Nanobody variants against a gammaproteobacterial toxin

The surface that the nanobody covers on this toxin from Gammaproteobacteria has two main parts: a strand near the N-terminus, with its flanking loops, and a helical face that mixes hydrophobic and charged side chains. All structures and binding changes here are a computational model's predictions, and none is measured.

Target: MVNKAYTYSKLAAQDLIDIYLYTAQTWGQKQADIYDTVLERAVILLADSSSLGRTCDDIKTGYRRFEHEHHIIFYRKREKDIFIIRILHKSMDIQQHILS

Starting nanobody: QVQLQESGGGLVQAGGSLRLSCAASGRSLSNDIMGWYRQAPGKERELVATISGSGITDYADSVRGRFTIARDNAKNTVYLQMNSLNPEDTAVYYCNAYVRNYELLSKDRYWGQGTQVTVSS

Predicted structure:
Amino acid sequence: MVNKAYTYSKLAAQDLIDIYLYTAQTWGQKQADIYDTVLERAVILLADSSSLGRTCDDIKTGYRRFEHEHHIIFYRKREKDIFIIRILHKSMDIQQHILS
Amino acid sequence: QVQLQESGGGLVQAGGSLRLSCAASGRSLSNDIMGWYRQAPGKERELVATISGSGITDYADSVRGRFTIARDNAKNTVYLQMNSLNPEDTAVYYCNAYVRNYELLSKDRYWGQGTQVTVSS
């Protein structure tokens, strides 16, 4: 069986790069590899069970959020996959960064 | 285009060991996350173990310390070593992979056909 599981927006893909680089510079490459894996495993969990995230229609209709470790994964459900909108640090101003 | 084929399942007595193999074909999966799920009769499919492209492993609590996931990138193969088996490990075990699609910024999910593991008391 072959299906798309999850798709990253261009901004979410960049978020992952930024998280990796910050983590590597702060705690070293091994910790960056670990945390990158932790985040991808969270995305896989959401692809397997797309209703786990809380709805956040107050930000935008159809958006869901899932907090994992130090980040919040913003996504929406699609017919055959989930679409990852952003992966933002939980301390960020969410409205400002999602709209940018 | 990616195909996953499990092997190594069978009947084993409680306390015994089995090693499952999952051979991938179609393309190299050395940079992709791979793993094992299992499904017992009447239960939902559950994650057992994953291994990332960088070699980071993770396990379900029910198997931690007893099962070991490993990969051999030269053979495009992932293994699940299962020790100290008990009857509650009886299930169909499925290999899976999340394979990068560079054109679409997406990961495609692939499943094997499954291999039966039966642990007798």

Numbering is sequential along each chain and follows no antibody scheme. In the starting nanobody, which is the first working design, CDR3 makes backbone hydrogen bonds to target Asn3, Ala5, Tyr6 and Tyr8. CDR2 lies on the target helix from Asp33 to Arg41. Farther along that helix, CDR1 meets Ile44 and the framework reaches Asp48.

The first variant carries Ile33→Leu and Ser54→Gly, and its predicted binding is weaker than the working design's. Binder Leu33 still rests on target Ile44 and adds Glu40, but Gly54, lacking a side chain, leaves target Asp33. Binder Ile56 picks up that contact, while binder Ser52 loses its hydrogen bond and packing with target Thr37. A looser CDR2 may outweigh the gains.

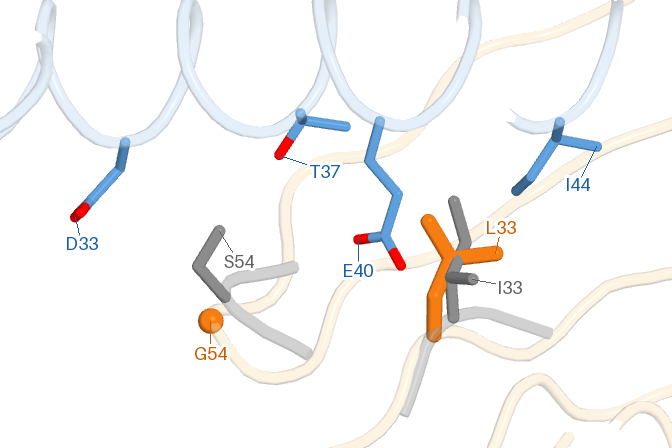
Ile33→Leu and Ser54→Gly near target Asp33, Thr37, Glu40 and Ile44, with old side chains gray, new ones orange and target residues blue. Only one of the repeated predictions is pictured each time, with dashes for its possible hydrogen bonds; the description keeps to bonds found in a majority of the models.

For Ser52→Arg with Tyr110→Gly, predicted binding moves sharply downward. The model cannot place this variant reliably, so its contacts are unknown. In the working design, binder Ser52 hydrogen-bonds to target Thr37, where a long arginine may not fit. Binder Tyr110 has no lasting target contact, though glycine there could loosen CDR3.

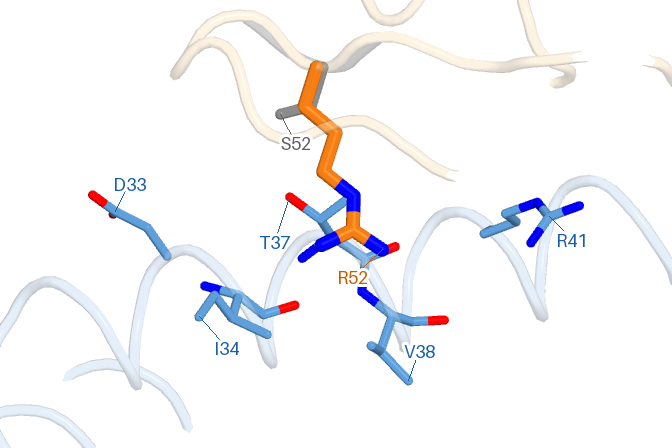
Ser52→Arg, overlaid on the working design's pose, near target Asp33, Ile34, Thr37 and Arg41.

Owing to Asp58→Leu and Lys107→Phe, the modelled complex weakens greatly and has no dependable arrangement. Two salt bridges become impossible at once, from binder Asp58 to target Arg41 and from binder Lys107 to target Glu40. Hydrophobic groups facing those charges are a plausible cost, but the two mutations' shares cannot be separated.

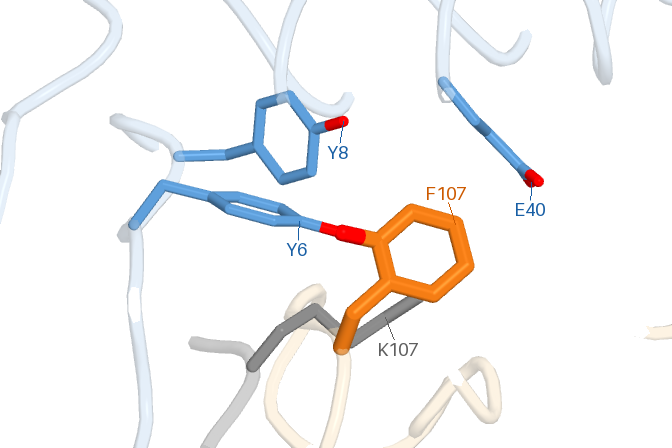
Lys107→Phe beside target Tyr6, Tyr8 and Glu40.

The variant assessed next has Ile56→Asn and Asp108→Gln, and its computed binding is far weaker. No trustworthy placement emerges. Binder Ile56 ordinarily covers target Ile34 and Thr37, a patch that a polar amide may suit poorly. Binder Asp108 only grazes target residues 3 to 5, so its contacts offer little explanation.

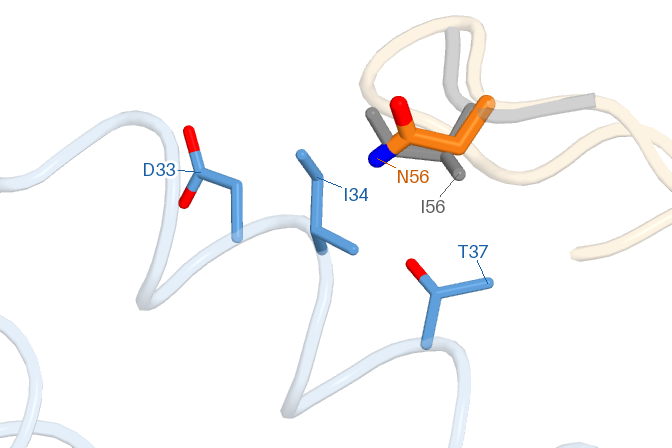
Ile56→Asn beside target Asp33, Ile34 and Thr37.

With Ile56→Val and Ser106→Thr, the predicted direction is steeply downward, and the nanobody's position becomes uncertain. Valine removes one carbon next to target Ile34 and Thr37, while threonine adds a branch next to target Thr7. The old contacts do not explain so large a loss from such conservative mutations.

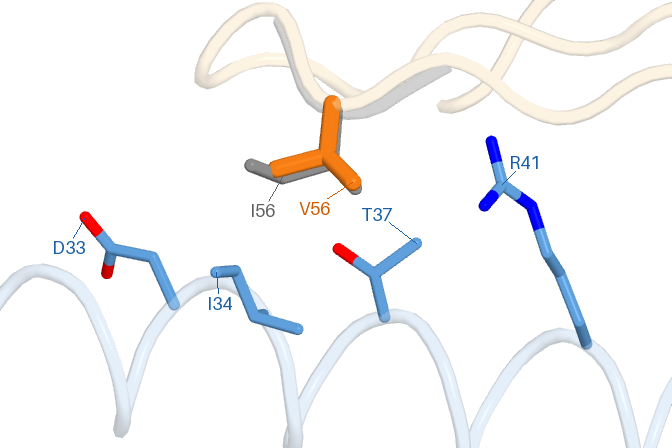
Ile56→Val beside target Asp33, Ile34, Thr37 and Arg41.

Tyr98→Val and Arg109→Ser together weaken the modelled complex severely, leaving its geometry unresolved. Binder Tyr98 spans target Ala5, Tyr6 and Ile44 and hydrogen-bonds to target Asp48, which also forms a salt bridge with binder Arg109. Shortening both side chains probably strips support from the junction of strand and helix.

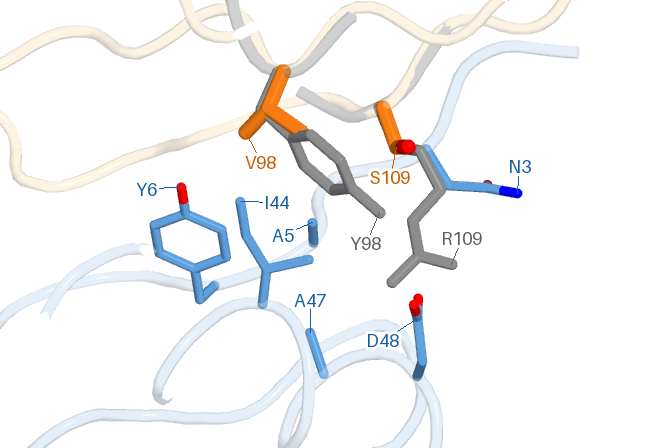
Tyr98→Val and Arg109→Ser, overlaid on the working design's pose, near target Asn3, Ala5, Tyr6, Ile44 and Asp48.

The variant with Ser52→Thr and Asp58→Glu is predicted to bind far more weakly than the working design. The model finds no convincing fit, although the hydroxyl that meets target Thr37 and the negative charge that meets target Arg41 are both conserved. Shape and reach may matter as much as chemical class at one or both sites.

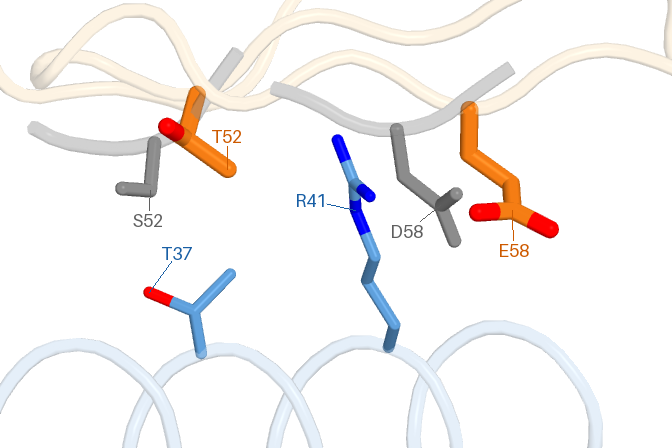
Ser52→Thr and Asp58→Glu beside target Thr37 and Arg41.

For Tyr98→Trp with Leu105→Ser, computed binding goes down. Binder Trp98 keeps target Tyr6 and Ile44 and reaches Ala47, but gives up Ala5 and the hydrogen bond to Asp48. Binder Ser105 retains the backbone bond to target Tyr8, without leucine's packing against Tyr8 and Lys10. Thinner coverage of the strand could account for the loss.

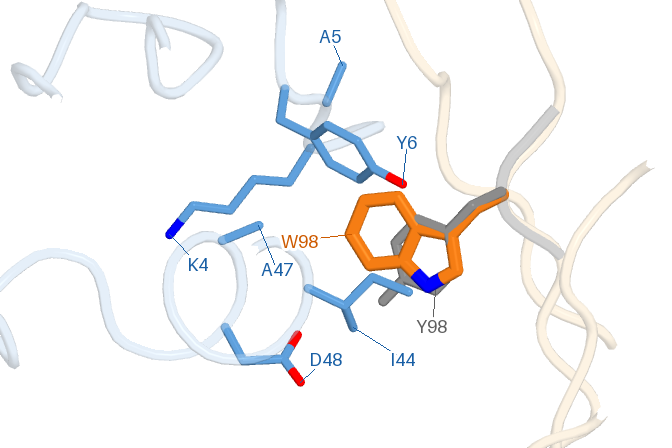
Tyr98→Trp among target Ala5, Tyr6, Ile44, Ala47 and Asp48.

Owing to Ser52→Thr and Ser106→Trp, the predicted complex becomes much weaker, with no reliable structure. Binder Ser106 sits against target Thr7, where an indole may be too bulky. Threonine at binder position 52 now appears in two large losses, which makes it suspect, although neither variant tests it alone.

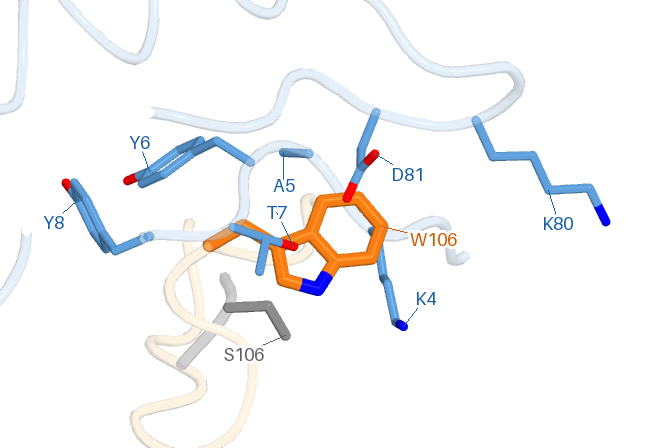
Ser106→Trp, overlaid on the working design's pose, near target Lys4 through Tyr8, Lys80 and Asp81.

The next variant combines Ile56→Leu and Leu105→Asp, and its expected binding is far weaker. Binder Leu56 trades target Ile34 for Arg41, to which it also makes a backbone hydrogen bond. Binder Ser52 loses its hydrogen bond to target Thr37, and binder Ser54 leaves target Asp33. Binder Asp105 merely brushes the strand, losing its packing and the backbone bond to target Tyr8. Both loops appear unseated, which new packing of binder Tyr37 on target Asp48 does not offset.

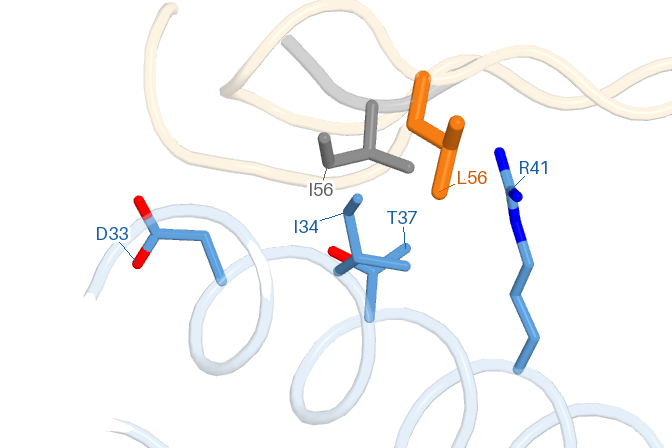
Ile56→Leu beside target Asp33, Ile34, Thr37 and Arg41.

With Thr50→Trp and Tyr98→Val, predicted binding falls steeply. Binder Trp50 covers target Glu40, Arg41 and Ile44, where threonine only skims Arg41. However, binder Ile33 comes off target Ile44, and CDR2 again loses its hydrogen bond to target Thr37 and its contact with Asp33. Binder Val98 holds target Tyr6 and Ile44 but misses Ala5 and Asp48. The indole may displace its neighbours while valine underfills its site.

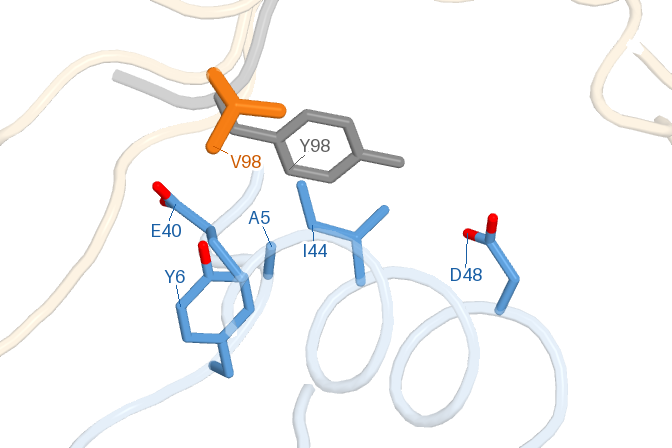
Tyr98→Val among target Ala5, Tyr6, Glu40, Ile44 and Asp48.

Ser52→Glu and Leu104→His greatly weaken the computed complex, and no credible binding mode remains. Binder Leu104 has only glancing contact with target Lys4 and Thr7, whereas binder Ser52 fits closely against target Thr37. Every larger residue tried at position 52 accompanies a large loss, suggesting limited room there.

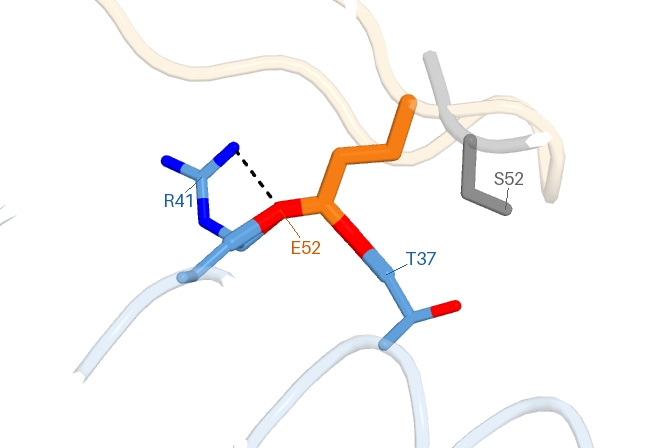
Ser52→Glu beside target Thr37 and Arg41.

The variant carrying Ile56→Val and Tyr98→Phe is predicted to bind more strongly, and it replaces the starting nanobody as the working design. Binder Val56 keeps target Ile34 and Thr37. Binder Phe98 keeps target Ala5, Tyr6 and Ile44 while losing the hydrogen bond to Asp48, against which binder Tyr37 now packs. The ring therefore seems to matter more than its hydroxyl. Since Val56 is tolerated here, its earlier loss points toward Ser106→Thr or that particular pairing.

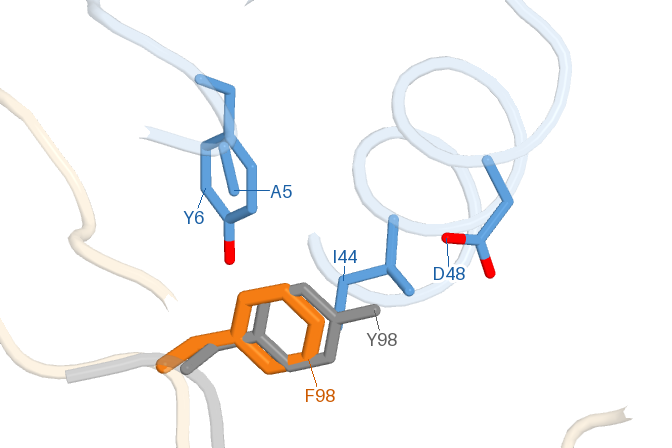
Tyr98→Phe among target Ala5, Tyr6, Ile44 and Asp48.

For Leu104→Glu with Lys107→Gly, predicted binding moves upward, and both mutations are carried forward. Binder Glu104 packs against target Lys4 and forms a salt bridge with it, replacing a marginal contact. Binder Gly107 keeps the backbone bonds to target Ala5 and Tyr6 but loses lysine's packing on Tyr6 and salt bridge to Glu40. Binder Arg100 now pairs with target Asp36 and Glu40, perhaps compensating. Lysine is thus dispensable at 107 in this setting.

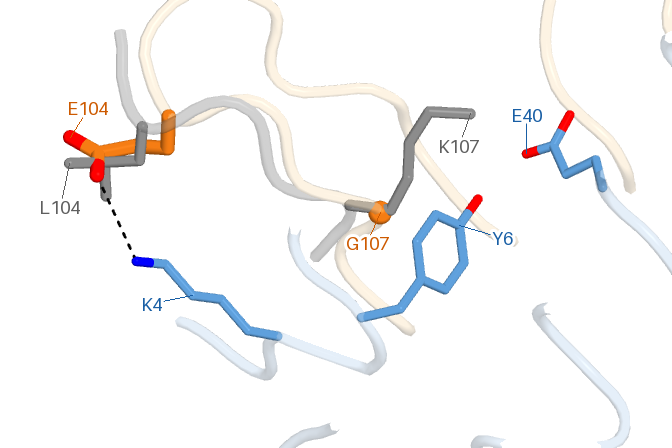
Leu104→Glu and Lys107→Gly beside target Lys4, Tyr6 and Glu40.

Owing to Ile33→Phe and Arg100→Tyr, the modelled complex strengthens, and this variant becomes the working design. Binder Ile33 by now touches target Glu40 and Ile44, and phenylalanine extends that coverage to Arg41. Binder Tyr100 exchanges the salt bridges to target Asp36 and Glu40 for packing against target Tyr8. Added aromatic contact may be worth more than those ion pairs, which must compete with water.

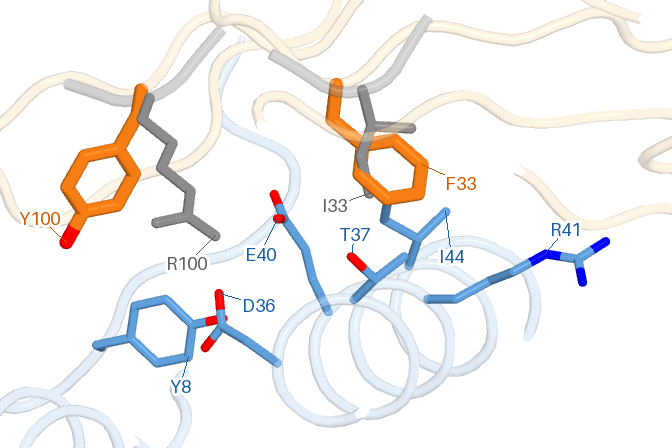
Ile33→Phe and Arg100→Tyr near target Tyr8, Asp36, Glu40, Arg41 and Ile44.

The variant with Ser54→Gly and Leu105→Phe has weaker predicted binding than the working design and is set aside. Binder Phe105 reaches the same target residues as leucine now does, Tyr8, Lys10 and Ala13, and keeps the backbone bond. Binder Gly54 loses target Asp33, and binder Glu104 no longer packs against target Lys4. Both variants containing Gly54 fare worse, consistent with a useful role for the serine.

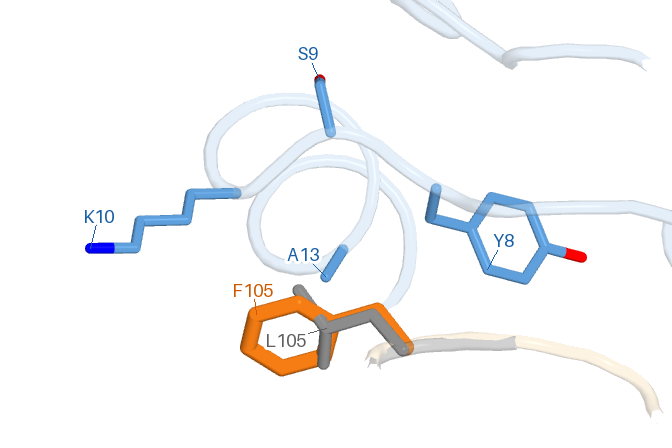
Leu105→Phe beside target Tyr8, Ser9, Lys10 and Ala13.

With Phe98→Ile and Arg109→Tyr, computed binding drops sharply. Binder Ile98 retains only target Ile44, losing Ala5 and Tyr6. Binder Tyr109 keeps its backbone bond and lies along target Asn3, Lys4 and Ala5, but offers Asp48 a hydrogen bond in place of a salt bridge. CDR2 loses hydrogen bonds to target Thr37 and Arg41 and contact with Asp33. These losses apparently outweigh extra packing by binder Phe33 and Tyr100.

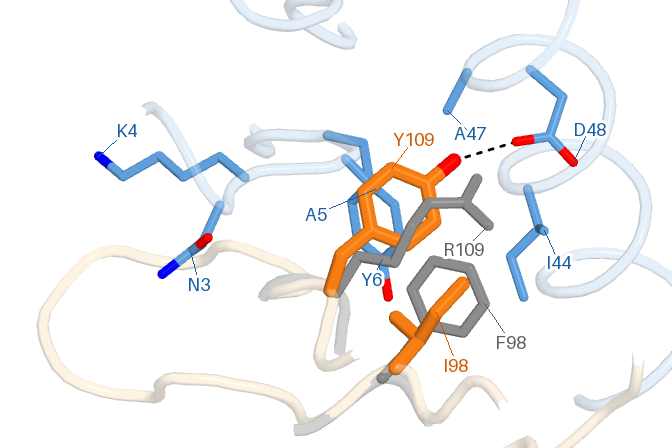
Phe98→Ile and Arg109→Tyr near target Asn3 through Tyr6, Ile44 and Asp48.

Under Phe33→Leu and Tyr100→Phe, the complex is predicted to stay about as strong as before, and the working design is unchanged. Binder Leu33 keeps target Glu40 and Ile44 but not Arg41, while binder Phe100 still rests on target Tyr8. Neither that Arg41 contact nor the tyrosine hydroxyl seems essential, although opposing effects could cancel.

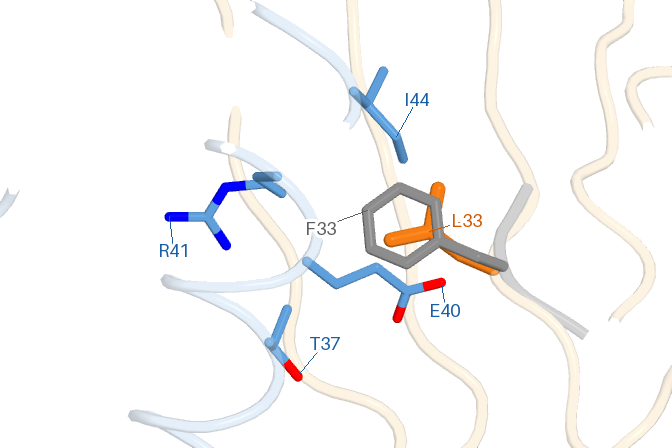
Phe33→Leu beside target Thr37, Glu40, Arg41 and Ile44.

The best design overall carries Ile33→Phe, Ile56→Val, Tyr98→Phe, Arg100→Tyr, Leu104→Glu and Lys107→Gly. Its predicted binding is far stronger than the starting nanobody's, and its interface is modelled with confidence.

Final nanobody: QVQLQESGGGLVQAGGSLRLSCAASGRSLSNDFMGWYRQAPGKERELVATISGSGVTDYADSVRGRFTIARDNAKNTVYLQMNSLNPEDTAVYYCNAFVYNYEELSGDRYWGQGTQVTVSS

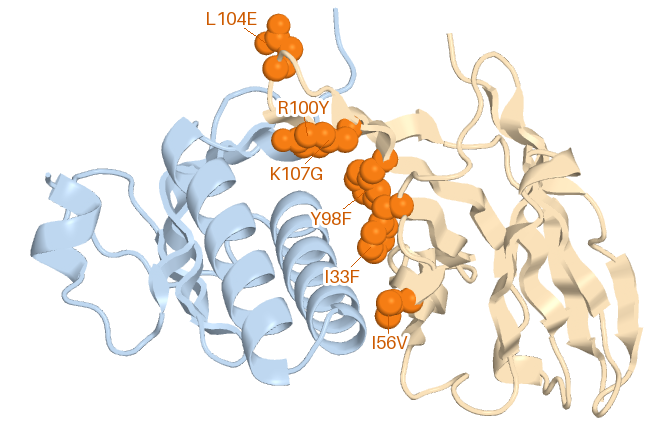
The whole final complex, with the target pale blue, the binder pale orange and side chains that differ from the start as orange spheres.

Because mutations come in pairs, preferences at single positions remain inferences. Along the target strand, the predictions favor backbone hydrogen bonds from binder positions 105, 107 and 109, with glycine sufficient at 107. They favor a phenyl ring at binder 98 to span target Ala5, Tyr6 and Ile44, an aromatic at binder 100 and leucine at 105 against target Tyr8, and a sizeable hydrophobic residue at binder 33 over target Glu40 and Ile44.

Around that packing, the favored charges are complementary: binder Glu104, Asp58 and Arg109 face target Lys4, Arg41 and Asp48, respectively, with binder Tyr37 also bonding to the last. On the helix, the predictions prefer a compact CDR2 with Thr50, Ser52, Ser54 and valine or isoleucine at 56. They disfavor enlarging binder positions 50, 52 or 106, glycine at 54, an aliphatic residue or tryptophan at 98, a polar residue at 105, and the replacements tried for Asp58 and Arg109.